An antibody Fv against an LppP/LprE family lipoprotein

The target is an LppP/LprE family lipoprotein from Kocuria tytonis, or possibly one domain of it: MARWGGTLPRPFSGGSTTDNAWDLDSADTSTYNKCAELSWITLTVKGATASSPHVVLLFHNNEYVGTTTIDSFGFEPTVVRVDTSTLDIIYHYMLTGDSNAQPSGLAHSTYTWDFRTDVLSEHGDLPPGQK

The starting binder is an antibody Fv: VH: QVQLVQSGAEVKKPGASVKVSCKASGYTFTDLNIHWVRQAPGQGLEWMGTIAPILGGTNYAQKFQGRVSMTRDTSTSTVYMELSSLRYEDTAVYYCARNGYEERGGYWIQRGNVFDYWGQGTLVTVSS VL: QSVLTQPASVSGSPGQSITISCTGTSSDIGGYDVVSWYQQHPGKAPKLMIYEVSKRPSGVSSRFSGSKSGNTASLTISGLQAEDEADYYCFSKDDSYRRVFGGGTKLTVL

Modelled complex:
């Protein structure tokens, strides 16, 4: 099994960045529920605009367990709790003719934590070219 | 090279506190959780708790609630474990250990019961 | 209170296979597929040998295998070698998300 370095993506690929490019100090933690089997916190950069890089951190019972995507993505996603172990996420992306403030592309994914195996499963779509 | 390098051995009196450091290198410090595990002389391994460096969240074993505090300093890539109100039975080697992880399709996850890299251990001796 | 029971010691001769058991309950070993196994030589930090019941990390010999049946996890070492002489610990979680090591097994290669 190939071991991928479990590296949180940098907000801006290919460019020079500081050691702490994500805005960890100002993260909105109101989305976190330590009593849920799966919770999230969305990160972006300082001074973010609508299309700035985002990442969604995932938590299982008060422990950080990973991210919903390998790469960062633009626009704040819509995250909806389905139940204690399941999140629905709508990613937004630009389609031809959109303004930067009003992306009309939607990609819908569902993330489920399996407490028996400590495995996250994903079903659905990511934005085009996203992994 | 992933490394976890711990602070040196300590000798403490009963009732004192000890603070052990664990400096991580060779990977992005905030990506993976760090656990603390101790081993009394001639005894087995005992899980004490974990810290997630990304936001500083902690989970402690019930046995140590109220006596243990885990913190981190992201600027130095270092986690700390402080154990207070020391007793003779707290004499042990204290290890830090990194969470393992697995890549899946479009995401990656940590495996909370997998410790893939360990520090060298720090002997803490509690004696009068 | 979760307790993972291992035999205190096992022994074998070079070339033989041996199995180390780790017995819990339906609330830990039986209920979750997360057991991991660690090898510890004297004076050294533990080393991960098996995770998630039967998975082997990169760099661990295929002579090491893991399995589980009911409430008992097993580590099997085939083709015993002198360097396999060490202590072995299982590790798992329970329904209360408590994490616990087994008591440890000393393997002697005769």

Binder residues carry the prefix H: or L: for the heavy or light chain, and target residues carry none. Numbering is sequential along each chain, without an antibody scheme. All structures and shifts in binding are computational predictions, not observations.

The site centers on two stretches of the target, H60 to V65 and F115 to E122. CDR-H2 lies against Y64, CDR-H3 reaches V65 and L120, and CDR-L1 covers F115 and R116. The acidic E63 and D118 form salt bridges with L:R99 and L:K93, respectively. Each round alters the template, meaning the best design so far.

Round 1, H:L55F+H:G112I, is computed to be favorable and becomes the template. In CDR-H2, the leucine only grazes L24, I41 and F59, whereas phenylalanine rests against W4, L57, F59 and Y64. In CDR-H3, isoleucine meets V65, W113 and D118, where glycine has no lasting contact. Both changes plausibly bury more nonpolar surface, but their contributions cannot be separated.

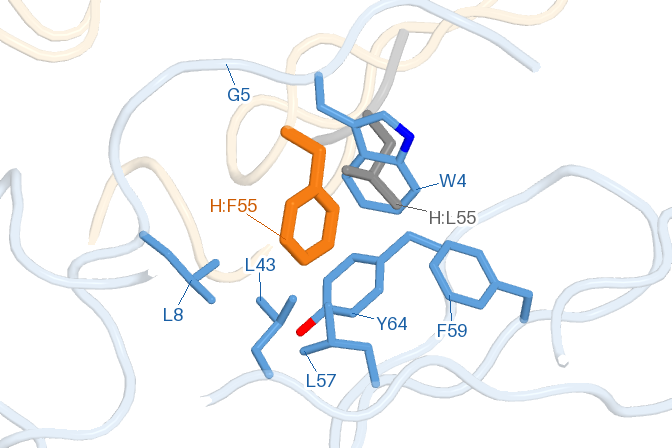
H:L55F near W4, L57, F59 and Y64, with the old side chain gray, the new one orange and target residues blue. Here and below, any dashes link polar atoms that lie close in one sampled model; a bond that most other predictions lack is treated as absent in the text.

In round 2, L:Y97M+L:R99D is predicted to be very harmful. Within CDR-L3, methionine settles against N61, which the tyrosine only brushes. The likelier cause is the charge reversal, which replaces the salt bridge to E63 with one carboxylate facing another.

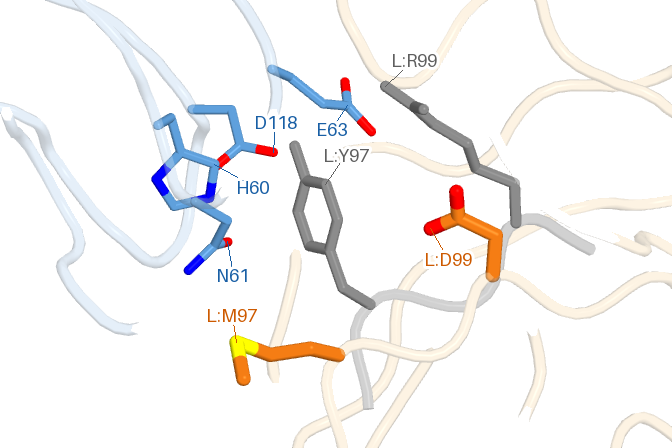
L:Y97M+L:R99D with H60, N61, E63 and D118.

Round 3 tries L:D33S, which is predicted to be harmless but no advance, so the template stands. This CDR-L1 position loses its salt bridge to R116 and keeps its backbone hydrogen bond there, suggesting that the charge is dispensable.

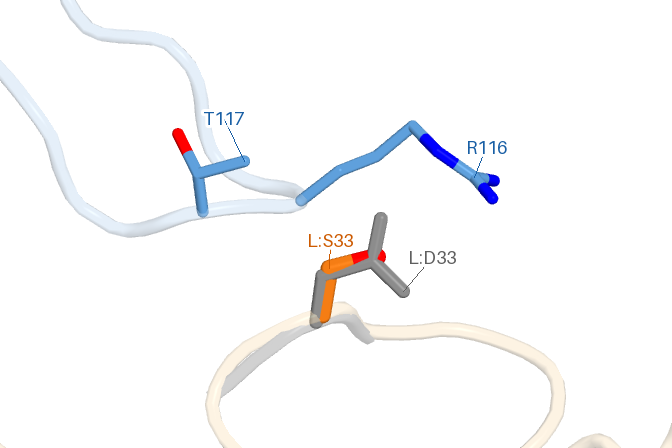
L:D33S beside R116 and T117.

For round 4, H:T28R+H:G106F+L:G30Y is computed to be neutral and is not kept. The CDR-H1 arginine gains a salt bridge to D71, the CDR-H3 phenylalanine adds packing against L126, Q130 and K131, and the CDR-L1 tyrosine bonds through its backbone to R116. However, the binder shifts and gives up contacts with N62, G66 and L120, which may cancel the gains.

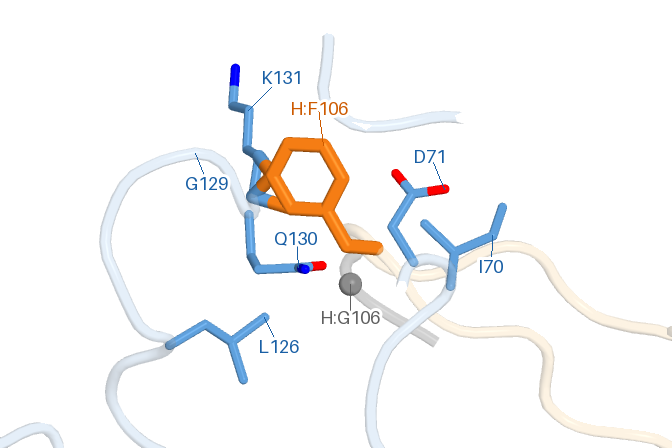
H:G106F near I70, L126, Q130 and K131.

H:G106R alone, in round 5, is predicted to make little difference and is set aside. Arginine trades the glycine's backbone hydrogen bond with I70 for a salt bridge to E122, a bond to the G124 backbone and contact with L126. The exchange appears roughly even.

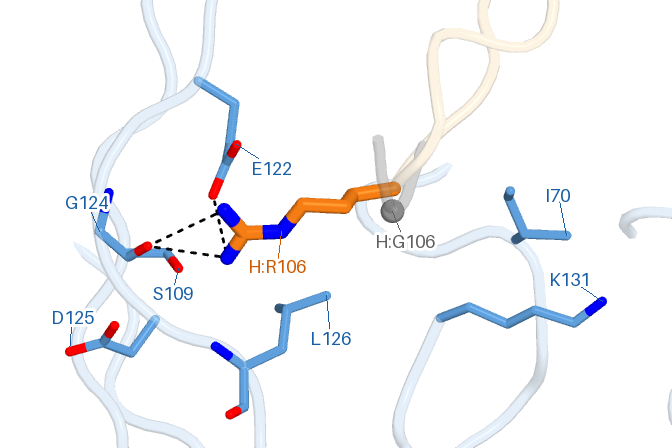
H:G106R near I70, E122, G124 and L126.

Round 6 combines H:E103Y+H:Q110D+L:Y32K and is computed to be unfavorable. In CDR-H3, the new tyrosine touches M1, while aspartate lies against V119 and lacks the glutamine's hydrogen bonds to the Y64 and V65 backbone. In CDR-L1, lysine bonds to the F115 backbone and pairs with D118, replacing aromatic packing against F115 and R116. The pose moves, and the new contacts apparently fail to repay the old.

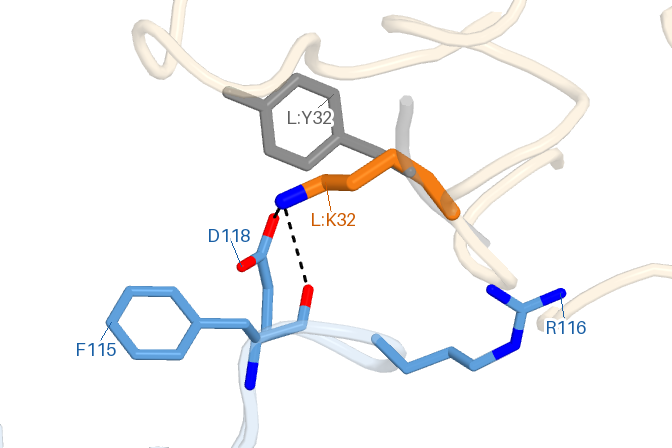
L:Y32K with F115, R116 and D118.

In round 7, H:Y107F is predicted to be harmless, without displacing the template. Either ring at this CDR-H3 position lies against T68, L120 and E122, so the hydroxyl seems to add little in this pose.

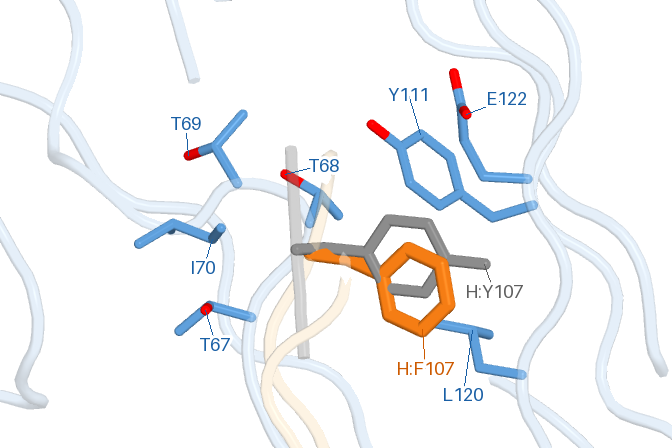
H:Y107F near T68, L120 and E122.

Round 8, H:N33D+H:A52G+H:I112M, is computed to be strongly unfavorable. In CDR-H1, asparagine's hydrogen bond to the Y64 backbone gives way to a negative charge near E63. Glycine removes a faint CDR-H2 contact with Y64, while methionine keeps the isoleucine's partners and adds E63. The binder shifts, and H:Y107 leaves T68, L120 and E122. As in round 2, repulsion from E63 is a plausible cause, though not an isolated one.

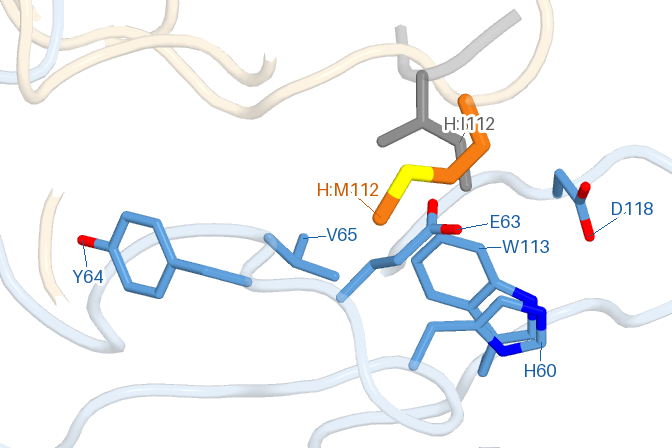
H:I112M among E63, V65, W113 and D118.

The change in round 9, L:Y97H, is predicted to be neutral and is not adopted. Tyrosine skims H60 and N61, whereas histidine packs and hydrogen-bonds with N61 in a shifted pose. Such a polar bond may only replace one made to water.

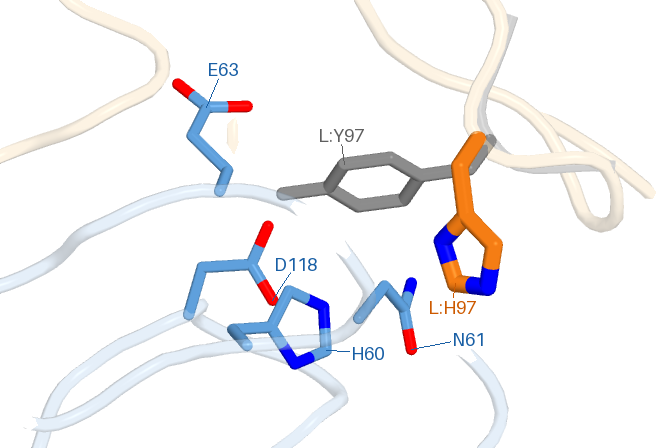
L:Y97H beside H60 and N61.

Round 10 brings H:G105Y, computed to have little effect, and the template stays. The CDR-H3 glycine grazes I70, and the tyrosine finds no stable partner, so its bulk seems to go unused.

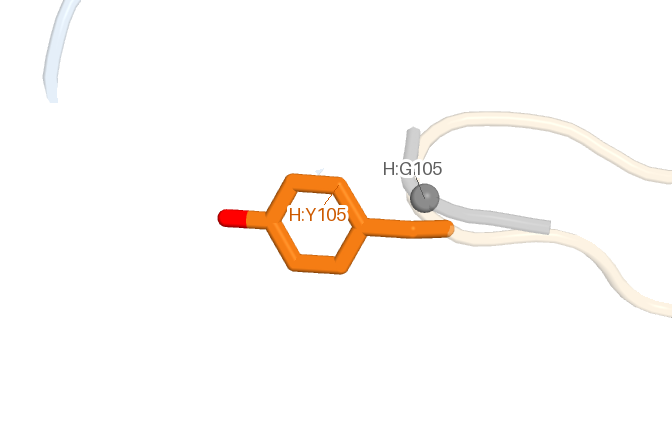
H:G105Y, with no target residue close enough to draw.

H:F55Y, in round 11, is predicted to be neither helpful nor harmful, and phenylalanine remains. Tyrosine holds F59 and Y64 but releases W4 and L57, which hints that the retained aromatic contacts matter more.

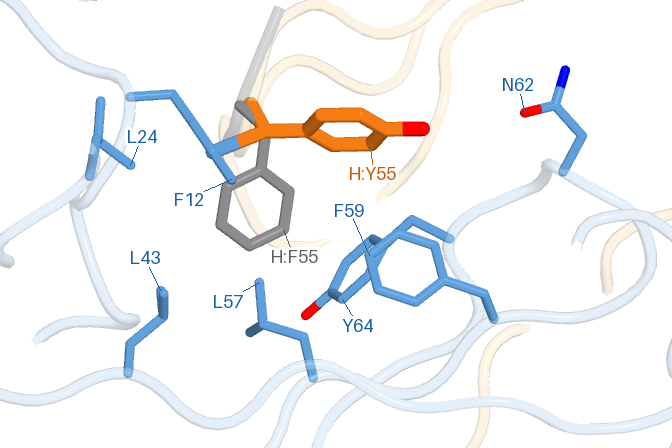
H:F55Y near L57, F59 and Y64.

In round 12, H:F55L+H:I112R+H:N113F is predicted to be harmful. Leucine withdraws from the aromatic cluster to L24. In CDR-H3, arginine forms salt bridges with E63 and D118 but loses W113, and phenylalanine merely leans on D118 where asparagine donates a hydrogen bond. The added charge pairs apparently cannot offset the combined losses.

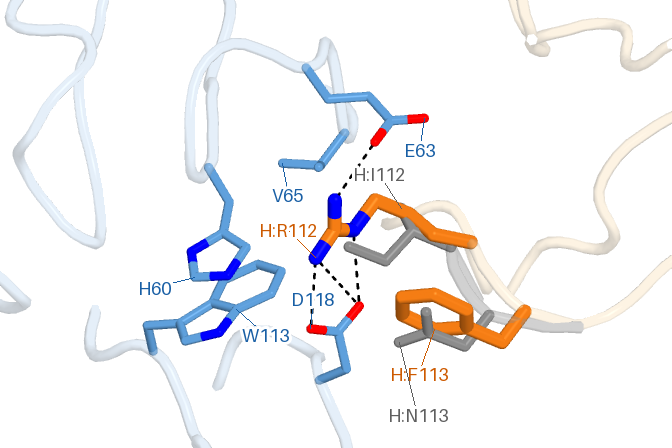
H:I112R+H:N113F with H60, E63, V65, W113 and D118.

Round 13, H:I54P+H:R104K+H:I112L, is computed to be unfavorable. Proline in CDR-H2 keeps Y64 but loses target L8. In CDR-H3, lysine lacks the arginine's hydrogen bond to the L120 backbone, and leucine exchanges D118 for H60 and E63. Any of these losses could contribute.

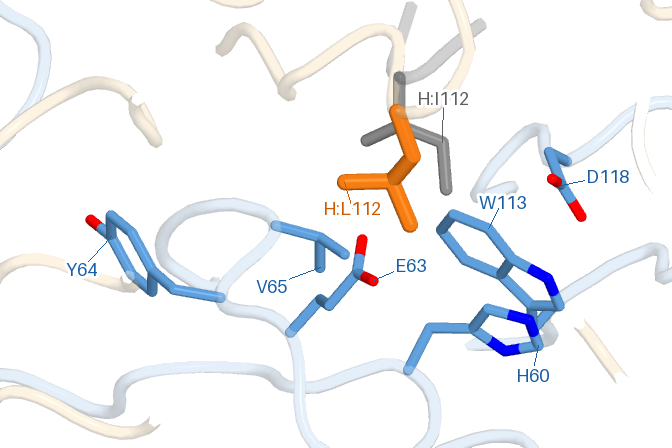
H:I112L among H60, E63, V65, W113 and D118.

For round 14, H:I54N+H:I112F+L:K93N is predicted to be severely harmful. The replaced isoleucines cover target L8, Y64, V65 and W113, and the CDR-L3 lysine pairs with D118. The variant cannot be placed reliably on the target, so its contacts are unknown.

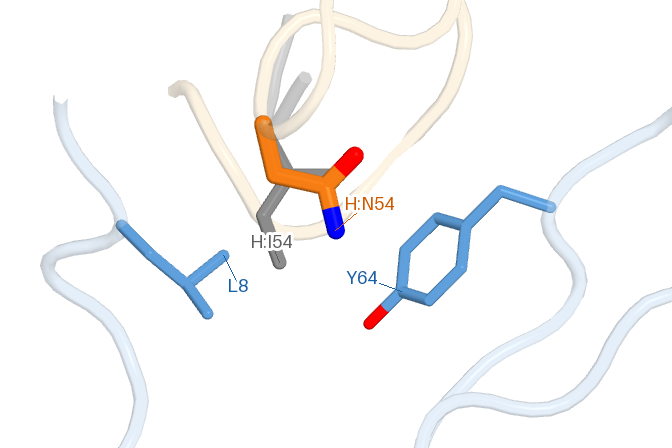
H:I54N laid onto the template's pose, near target L8 and Y64.

Round 15 makes the single change H:R111Y, which is predicted to be helpful and gives the new template. This CDR-H3 arginine bonds to the D118 backbone in the starting design but has no persistent partner after round 1. Tyrosine rests on V119, and H:I109 joins it there. An aromatic ring probably suits this nonpolar side chain better than a flexible cation does.

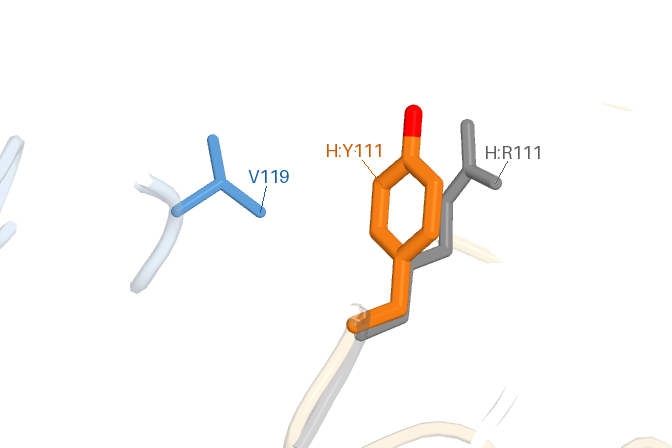
H:R111Y beside V119.

In round 16, H:W108L+L:S96N is computed to be neutral and is not carried forward. The CDR-H3 tryptophan covers Y64, G66 and I70 and hydrogen-bonds to T67, while leucine only brushes I70. Neither residue at the CDR-L3 position engages the target. The tryptophan's contacts thus seem worth less than their extent suggests.

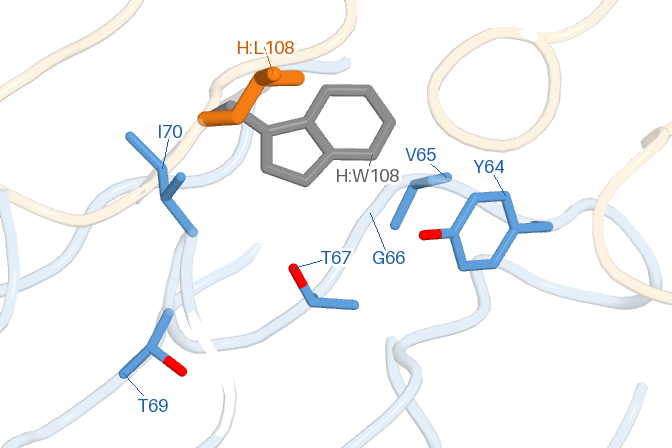
H:W108L near Y64, G66, T67 and I70.

Round 17, H:N99L+H:E103V+H:W108L, is computed to be favorable and becomes the template. All three changes lie in CDR-H3. Neither H:N99 nor H:L99 holds a target contact, valine gives up the glutamate's salt bridge to K131, and H:L108 keeps only I70 among the tryptophan's partners. These local contacts do not explain the gain. The binder does shift, bringing H:N33 against Y64 and H:F55 against F12 and L57, so a reshaped loop may seat the rest of the interface better.

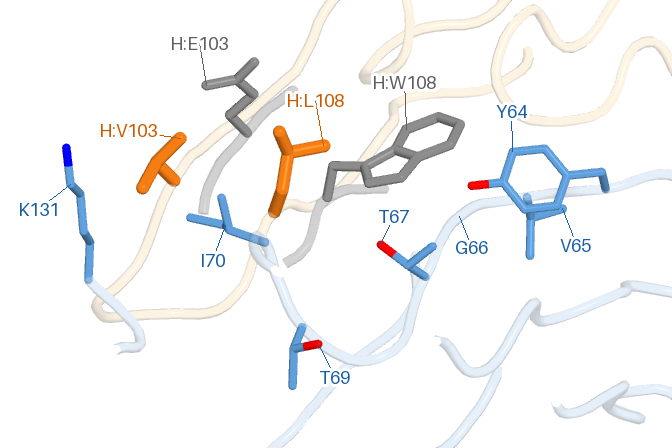
H:W108L+H:E103V near Y64, T67, I70 and K131.

The best design carries H:L55F+H:N99L+H:E103V+H:W108L+H:R111Y+H:G112I and is computed to be far more favorable than the start, with a confidently modelled interface. Its sequence is: VH: QVQLVQSGAEVKKPGASVKVSCKASGYTFTDLNIHWVRQAPGQGLEWMGTIAPIFGGTNYAQKFQGRVSMTRDTSTSTVYMELSSLRYEDTAVYYCARLGYEVRGGYLIQYINVFDYWGQGTLVTVSS VL: QSVLTQPASVSGSPGQSITISCTGTSSDIGGYDVVSWYQQHPGKAPKLMIYEVSKRPSGVSSRFSGSKSGNTASLTISGLQAEDEADYYCFSKDDSYRRVFGGGTKLTVL

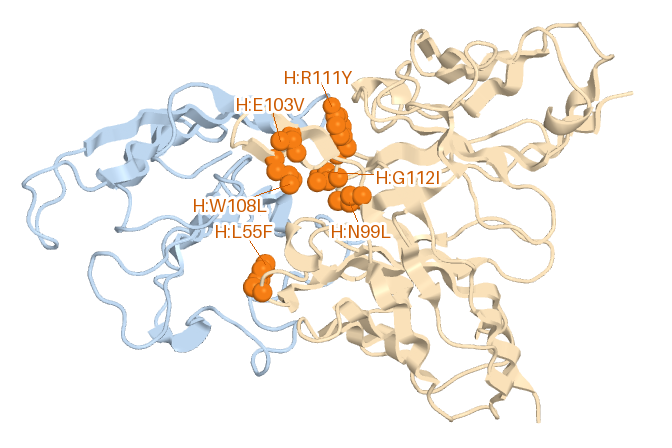
The final complex, with the target pale blue, the binder pale orange and side chains that differ from the start as orange spheres.

Against this target, the predictions favor nonpolar coverage of three patches: an aromatic ring at H:55 against F59 and Y64, supported by H:I54; isoleucine at H:112 against V65 and W113; and tyrosine at H:111 on V119. Only the last gain is shown by a single change. Every replacement of H:I112 fares worse, though always alongside other changes.

Around these patches, they favor keeping positive side chains at L:99 for E63 and L:93 for D118, neutral amides at H:33 and H:110 for the Y64 and V65 backbone, a hydrogen-bond donor at H:113 for D118, and a ring at L:32 over F115 and R116. H:105, H:106, L:33 and L:97 tolerate substitution without predicted benefit. The main things to avoid are negative charge near E63 and the sacrifice of established packing or hydrogen bonds for an extra salt bridge.